Edits to a nanobody modelled against Saganbacteria thioredoxin

The target is thioredoxin from Saganbacteria: MHNYQSTKGISDLSVALKSGRPVVVKLGADWCPPCRQMKPILTELKQELDGKAVILDLDIEKNRDLAKQFKVTLIPTTIFYDKSGKVKSVKVGFLSKQQIKRELGL

The starting binder is a nanobody, with both chains numbered sequentially: QVQLVESGGGLVQAGGSLRLSCAVSGRTSSVYLTGWFRQAPGKEREFVATISINGRFTLYADSVKGRFTISRDTAKNMVFLQMNSLKIEDTALYYCAVQVGGGGMLLSSEDGYDYWGQGTQVTVSS

Predicted structure:
């Protein structure tokens, strides 16, 4: 039996990157329709992947530094970090639940 | 369908100011970004500025930061570009453009903008 630690309550990226779990960050905005379409998908994934991954849905206006770091020119943009906190991949545009799980290796 | 009409272009001295207007009509409920692009003779069209439908997100090209301000009047479906401290290099045909829905919102690439106006000429003289 594995030692379970919840990840669904983690909302700070710096904390997430030290969790020892993969981290998924979606940069978007409430005015952006494909970003809104991803919101329920990310909510479902937070529950489904609790203890397995950290899922963050971040607003591009409130996270301008991260947007600059990744040279974000399209939203939504989704950044996948591995367990060690290193960037694994960056995907642009709408992503389905299946696409996100595939990128995580699930 | 969305129609755009630019106005406010003209001749202005270097160091002067000009305010461009973009009247947006038609299916305006589907517009999520309104932007300004410009094209100088012999050059490719380039991004100038964009503003989100709720007015809270703006983005500017580095060449115009601090001199140009994009704003909107939601009640009148109008978007404005206030251009201050104009330079000869700002001489161009200025286009208003809008982005409607899709699989992603392209913030500063003209490829993401679906409907375009005919343009308004800005000429900056010494």
């Amino acid at each position: 039996m594995h030692n379970y630690q919840s990840t669904k309550g983690i909302s700070d990226l710096s904390v997430a990157l030290k969790s020892g779990r993969p981290v998924v960050v979606k940069l978007g905005a409430d005015w952006c329709p494909p970003c809104r379409q991803m919101k329920p998908i990310l909510t479902e994934l937070k529950q489904e992947l609790d203890g397995k991954a950290v899922i963050l849905d971040l607003d591009i206006e409130k996270n301008r530094d991260l947007a600059k770091q990744f040279k974000v020119t399209l939203i939504p943009t989704t950044i996948f970090y591995d367990k060690s906190g290193k960037v694994k991949s960056v995907k642009v545009g709408f992503l389905s639940k299946q696409q996100i799980k595939r990128e995580l290796g699930l | 369908q969305v129609q755009l009409v630019e106005s406010g272009g003209g001749l202005v001295q270097a160091g002067g100011s000009l305010r461009l207007s973009c009247a947006v009509s038609g299916r305006t409920s589907s517009v999520y970004l309104t932007g300004w692009f410009r094209q100088a003779p012999g050059k490719e069209r380039e991004f100038v500025a964009t503003i989100s439908i709720n007015g809270r997100f703006t983005l500017y090209a580095d060449s115009v930061k601090g001199r140009f301000t994009i704003s909107r009047d939601t009640a009148k479906n109008m978007v404005f570009l206030q251009m201050n401290s104009l330079k000869i290099e700002d001489t161009a045909l200025y286009y208003c453009a809008v982005q409607v829905g899709g699989g992603g919102m392209l913030l500063s690439s003209e490829d993401g903008y679906d409907y375009w106006g005919q343009g308004t000429q800005v000429t900056v003289s010494s």

All structures and binding effects described here are computed rather than measured.

The first candidate, Y32W/L33F/R56M/G102I, is predicted to bind far worse than the starting design, which serves as the baseline. In that design, CDR1 residues Y32 and L33 lie against target W31, with Y32 also meeting P33. R56 in CDR2 grazes target E61, and G102 in CDR3 grazes P34. The candidate yields no reliable pose. Added bulk may crowd the interface, but no individual edit can be blamed.

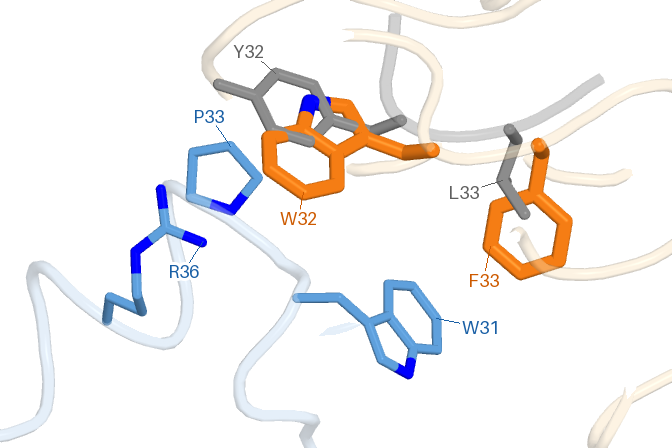
Binder edits Y32W and L33F near target W31, P33 and R36, with old side chains in gray, new ones in orange and target residues in blue. Only one of the repeated predictions is pictured each time, with dashes for its possible hydrogen bonds; the text follows the consensus of the predictions, so the two can differ.

The model indicates that L107V, in CDR3, greatly weakens the interface. Binder L107 rests on target T73 and I75 and forms a backbone hydrogen bond with T73. With valine, the binder cannot be placed with confidence. This shorter side chain may fail to fill the space beside I75.

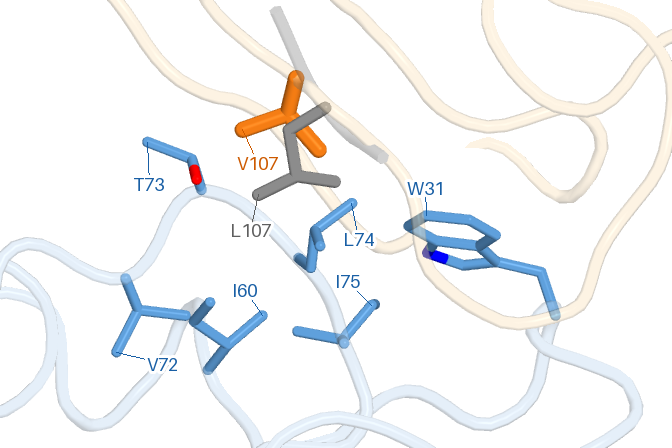
Binder edit L107V with target W31, I60 and V72 through I75.

The L107I edit is expected to reduce affinity sharply. The complex is too uncertain to show whether the contacts with target T73 and I75 survive. Isoleucine matches leucine in size and is similarly hydrophobic, so shape may matter here: like valine, it branches next to the backbone.

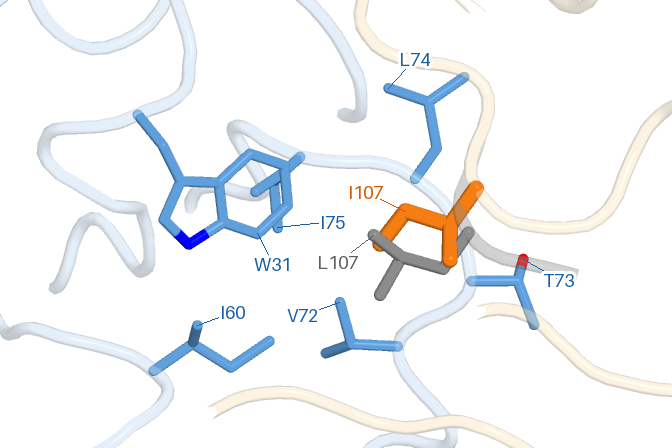
Binder edit L107I beside target W31, I60 and V72 through I75.

Modelled with the target, Y32F/N54L/G103Q/L107Y appears to be a much weaker binder. These edits span all three CDRs. In the baseline, Y32 and N54 touch target W31, while G103 and L107 form backbone hydrogen bonds with target F94 and T73, respectively. No dependable arrangement emerges, and the effects of the edits cannot be separated.

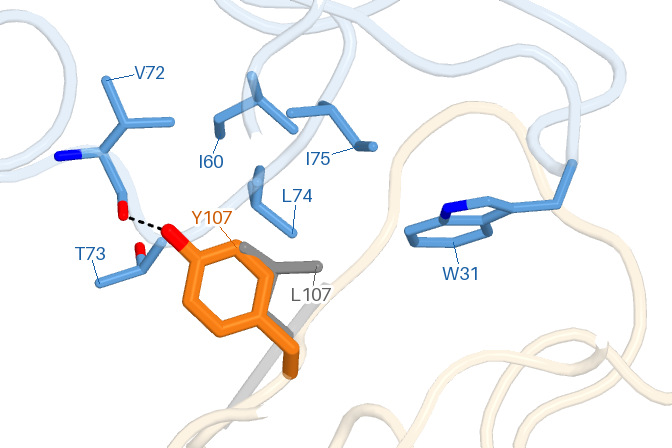
Binder edit L107Y among target W31, I60 and V72 through I75.

For Y32Q, the predicted effect on binding is about neutral. Binder Y32 touches both W31 and P33 of the target, whereas glutamine keeps only P33. Binder N54 also loses its contact with W31. The aromatic ring at position 32 therefore seems dispensable, but replacing it brings no gain and the baseline stays.

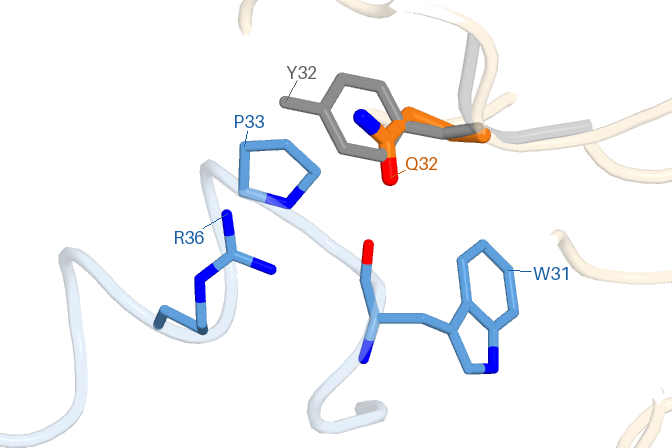
Binder edit Y32Q with target W31, P33 and R36.

Against the target, Y32R/L33V/R56K/G103Y is computed to perform far worse than the baseline. It alters the CDR1 residues lying on target W31, the arginine near target E61 and the glycine bonded to target F94. The model settles on no clear pose. New charge, lost packing or added bulk could each contribute.

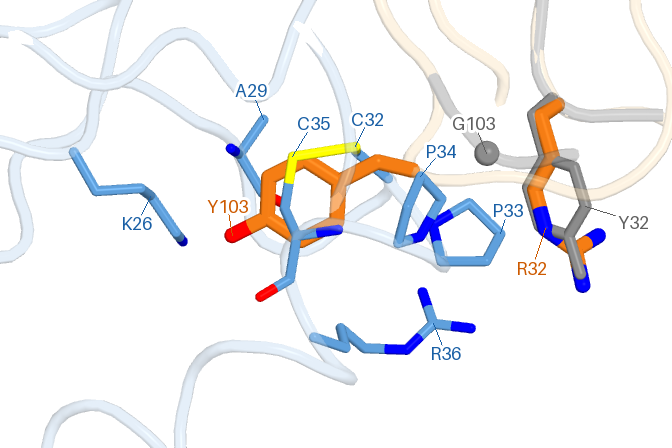
Binder edits G103Y and Y32R, overlaid on the baseline pose, near target K26, A29 and C32 through R36.

The binder bearing L107F is predicted to hold the target less well than the baseline. No trustworthy pose shows what becomes of leucine's contacts with target T73 and I75. The penalty is smaller than for valine or isoleucine, which suggests that a flat hydrophobic ring is better tolerated than branching near the backbone.

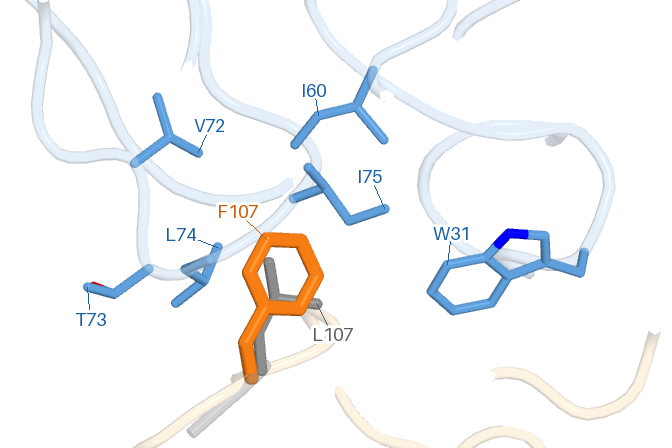
Binder edit L107F with target W31, I60 and V72 through I75.

The model finds that M105L, in CDR3, weakens the interface. Binder M105 lies against target W31, C32 and I75 and forms a backbone hydrogen bond with I75. Leucine retains that bond and the contacts with W31 and C32, but no longer packs against I75. In this baseline, methionine's longer, more flexible side chain may fit the site better.

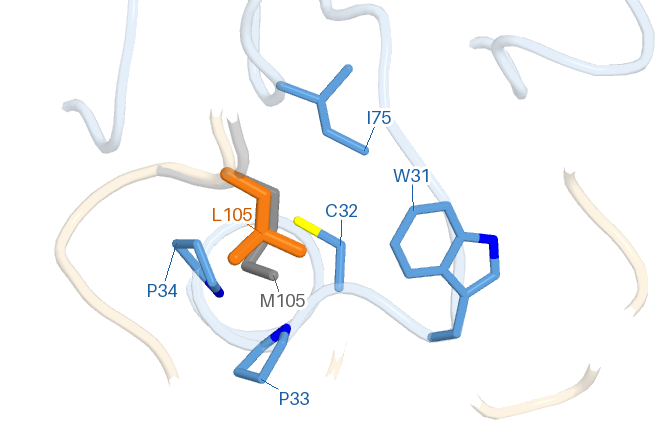
Binder edit M105L beside target W31 through P34 and I75.

The N54I edit in CDR2 is expected to lower affinity substantially. Binder N54 touches target W31, and with isoleucine the placement of the binder becomes uncertain. A hydrophobic residue might seem well suited to a tryptophan neighbor, but the loop may depend on asparagine's polarity or its tolerance of tight turns.

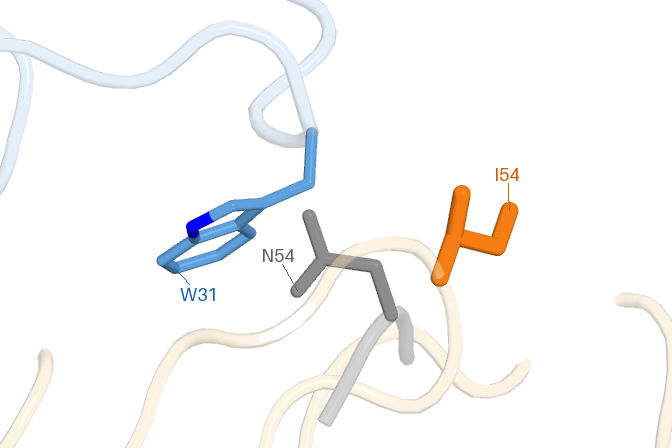
Binder edit N54I next to target W31.

In the modelled complex, L33R seems to make a far weaker binder. The original CDR1 leucine presses on target W31, and arginine gives no credible pose. A long, charged side chain is plausibly hard to accommodate where leucine covers the tryptophan ring.

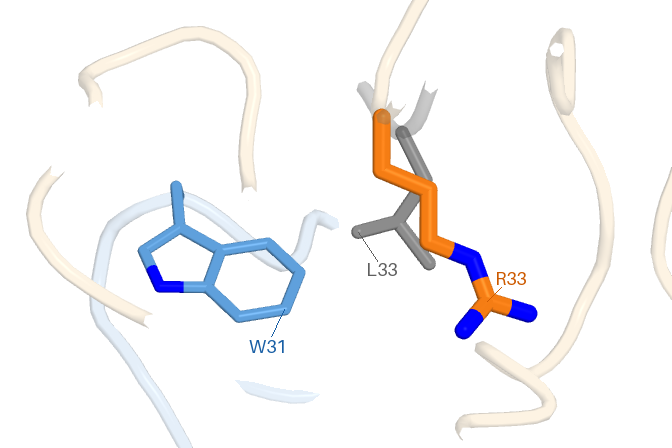
Binder edit L33R next to target W31.

The F57L edit in CDR2 is computed to destabilize binding. Binder F57 spans target W31 and I60, while the leucine candidate has no well-defined position on the target. Leucine remains hydrophobic but offers less surface, so a broad aromatic ring may be needed to reach both residues.

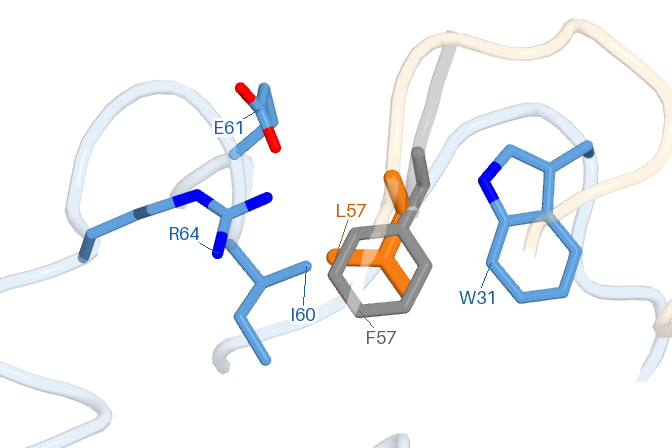
Binder edit F57L with target W31, I60, E61 and R64.

The I53F candidate is predicted to perform on a par with the baseline. In CDR2, I53 only brushes target W31, whereas phenylalanine packs against it. The added contact brings no clear benefit, perhaps because other binder residues already cover much of the ring. The edit is not kept.

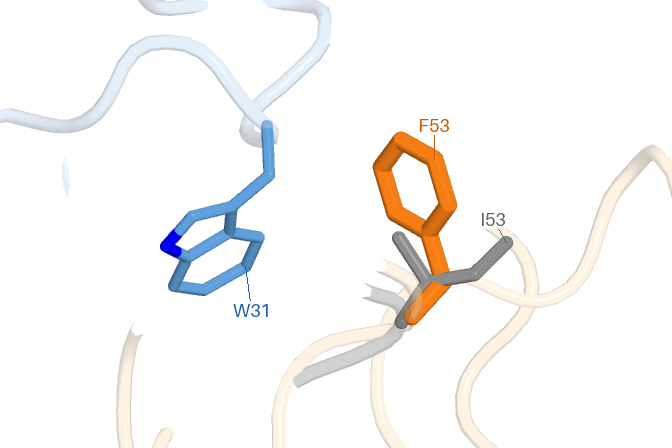
Binder edit I53F beside target W31.

The binder bearing G103D, in CDR3, is expected to grip the target better than the baseline. Glycine and aspartate make the same backbone hydrogen bond with target F94, so the contacts at this position do not explain the gain. Aspartate may restrict a flexible, glycine-rich loop to a useful shape. G103D is carried forward in the new baseline.

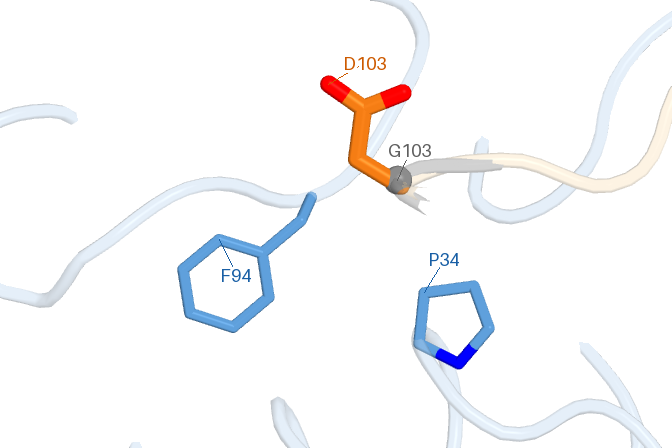
Binder edit G103D near target P34 and F94.

According to the model, L107Q severely weakens the interface. Binder L107 still meets target T73 and I75 in the new baseline, but glutamine produces no convincing complex. Its polar amide is probably a poor partner for the hydrophobic surface around I75.

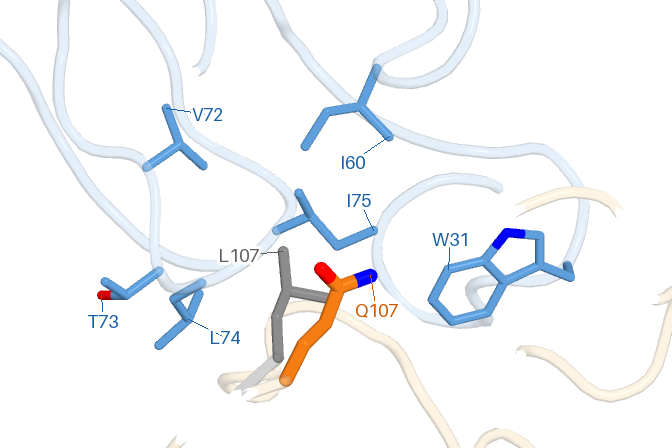
Binder edit L107Q, overlaid on the baseline pose, with target W31, I60 and V72 through I75.

Together, F57W/G104Q/M105L/L107F are predicted to enhance affinity. In CDR2, W57 retains phenylalanine's contacts with target W31 and I60 and also reaches R64. In CDR3, Q104 packs against target L74, where glycine only skimmed P34 and L74 through P76. L105 keeps target W31 and C32 but gives up the packing that methionine has with P34 and I75 in this baseline. F107 extends leucine's coverage of target T73 and I75 to V72 and L74. The backbone hydrogen bonds at positions 105 and 107 persist.

Unedited residues also change their contacts. Binder N54 gains a hydrogen bond to target E61, and R56 gains a salt bridge with E61 and a backbone hydrogen bond with R64. Binder Y32 loses its contact with target W31, and T58 loses a backbone hydrogen bond with R64. M105L and L107F are each unfavorable alone in the starting design, so their effects appear to depend on the surrounding residues, which now include D103. No single edit can take the credit, and all four enter the baseline.

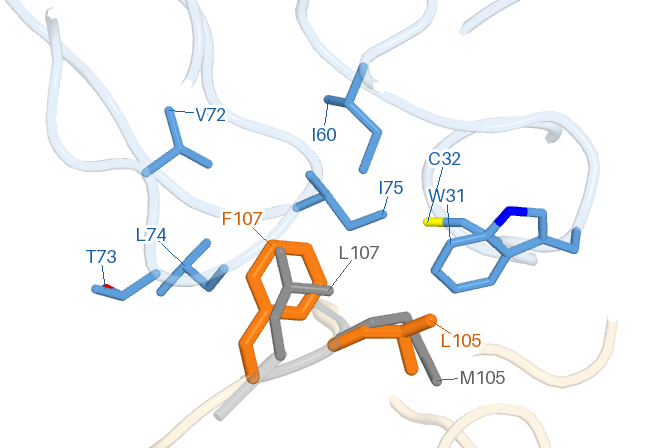
Binder edits M105L and L107F with target W31, C32, I60 and V72 through I75.

Modelled with the target, S52I appears to be a much weaker binder than this baseline. The small CDR2 serine sits against target W31, and isoleucine leaves the pose unresolved. There may be too little room for a larger, branched side chain.

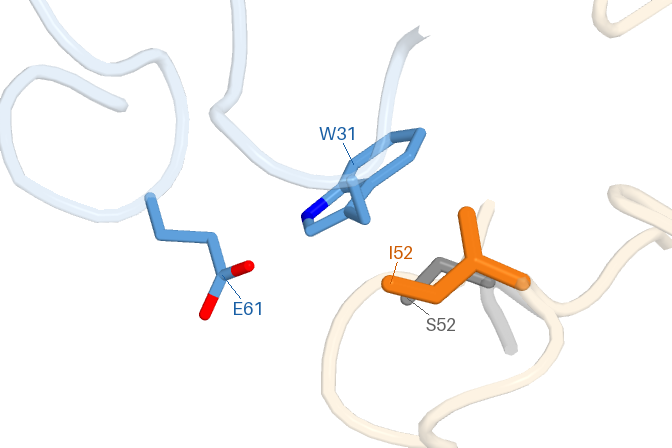
Binder edit S52I near target W31 and E61.

The L106R edit in CDR3 is computed to stabilize binding. Both leucine and arginine rest on target L74, so the contacts offer no clear explanation. Arginine's hydrocarbon stem may preserve the packing while its charged tip faces solvent. The edit is kept.

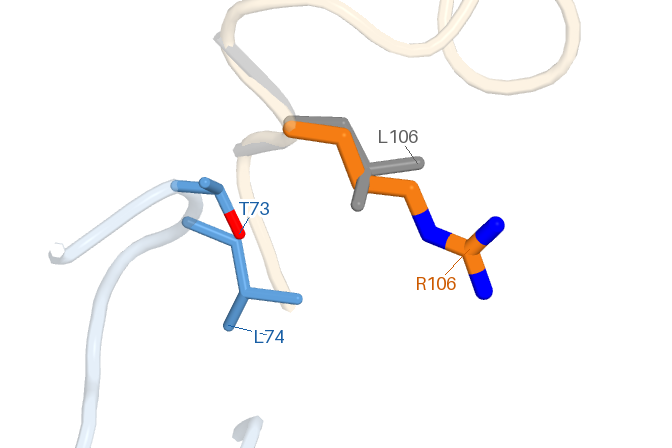
Binder edit L106R beside target T73 and L74.

The best design overall carries F57W/G103D/G104Q/M105L/L106R/L107F. It has a confidently modelled interface and is predicted to bind far better than the starting design.

Its sequence is: QVQLVESGGGLVQAGGSLRLSCAVSGRTSSVYLTGWFRQAPGKEREFVATISINGRWTLYADSVKGRFTISRDTAKNMVFLQMNSLKIEDTALYYCAVQVGGDQLRFSSEDGYDYWGQGTQVTVSS

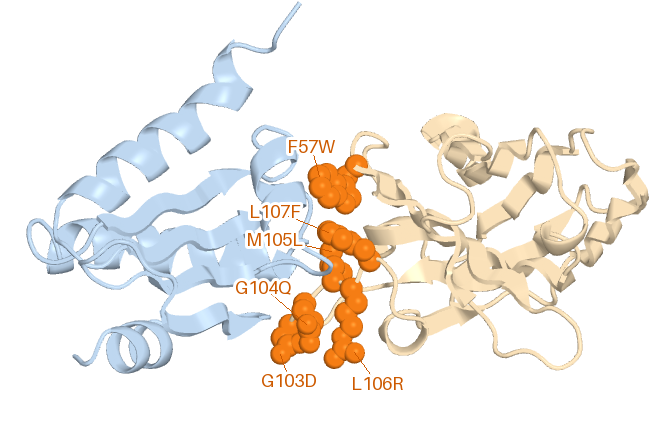
The final complex, with the target in pale blue, the binder in pale orange and side chains that differ from the start as orange spheres.

The predictions favor a binder that surrounds target W31 and lays CDR3 along target V72 through I75. Around W31, they favor hydrophobic L33, small S52, polar N54 and an aromatic residue at position 57 that also reaches target I60. Binder N54 and R56 supply polar partners for target E61. Positions 32 and 53 tolerate glutamine and phenylalanine, respectively, without gain.

In CDR3, binder positions 103, 105 and 107 anchor the backbone to target F94, I75 and T73, respectively. The predictions favor aspartate at 103, arginine at 106 and hydrophobic side chains at 105 and 107, where the leucine and phenylalanine pair is supported only alongside D103, W57 and Q104. They argue against arginine at 33, isoleucine at 52 or 54, leucine at 57, and valine, isoleucine or glutamine at 107.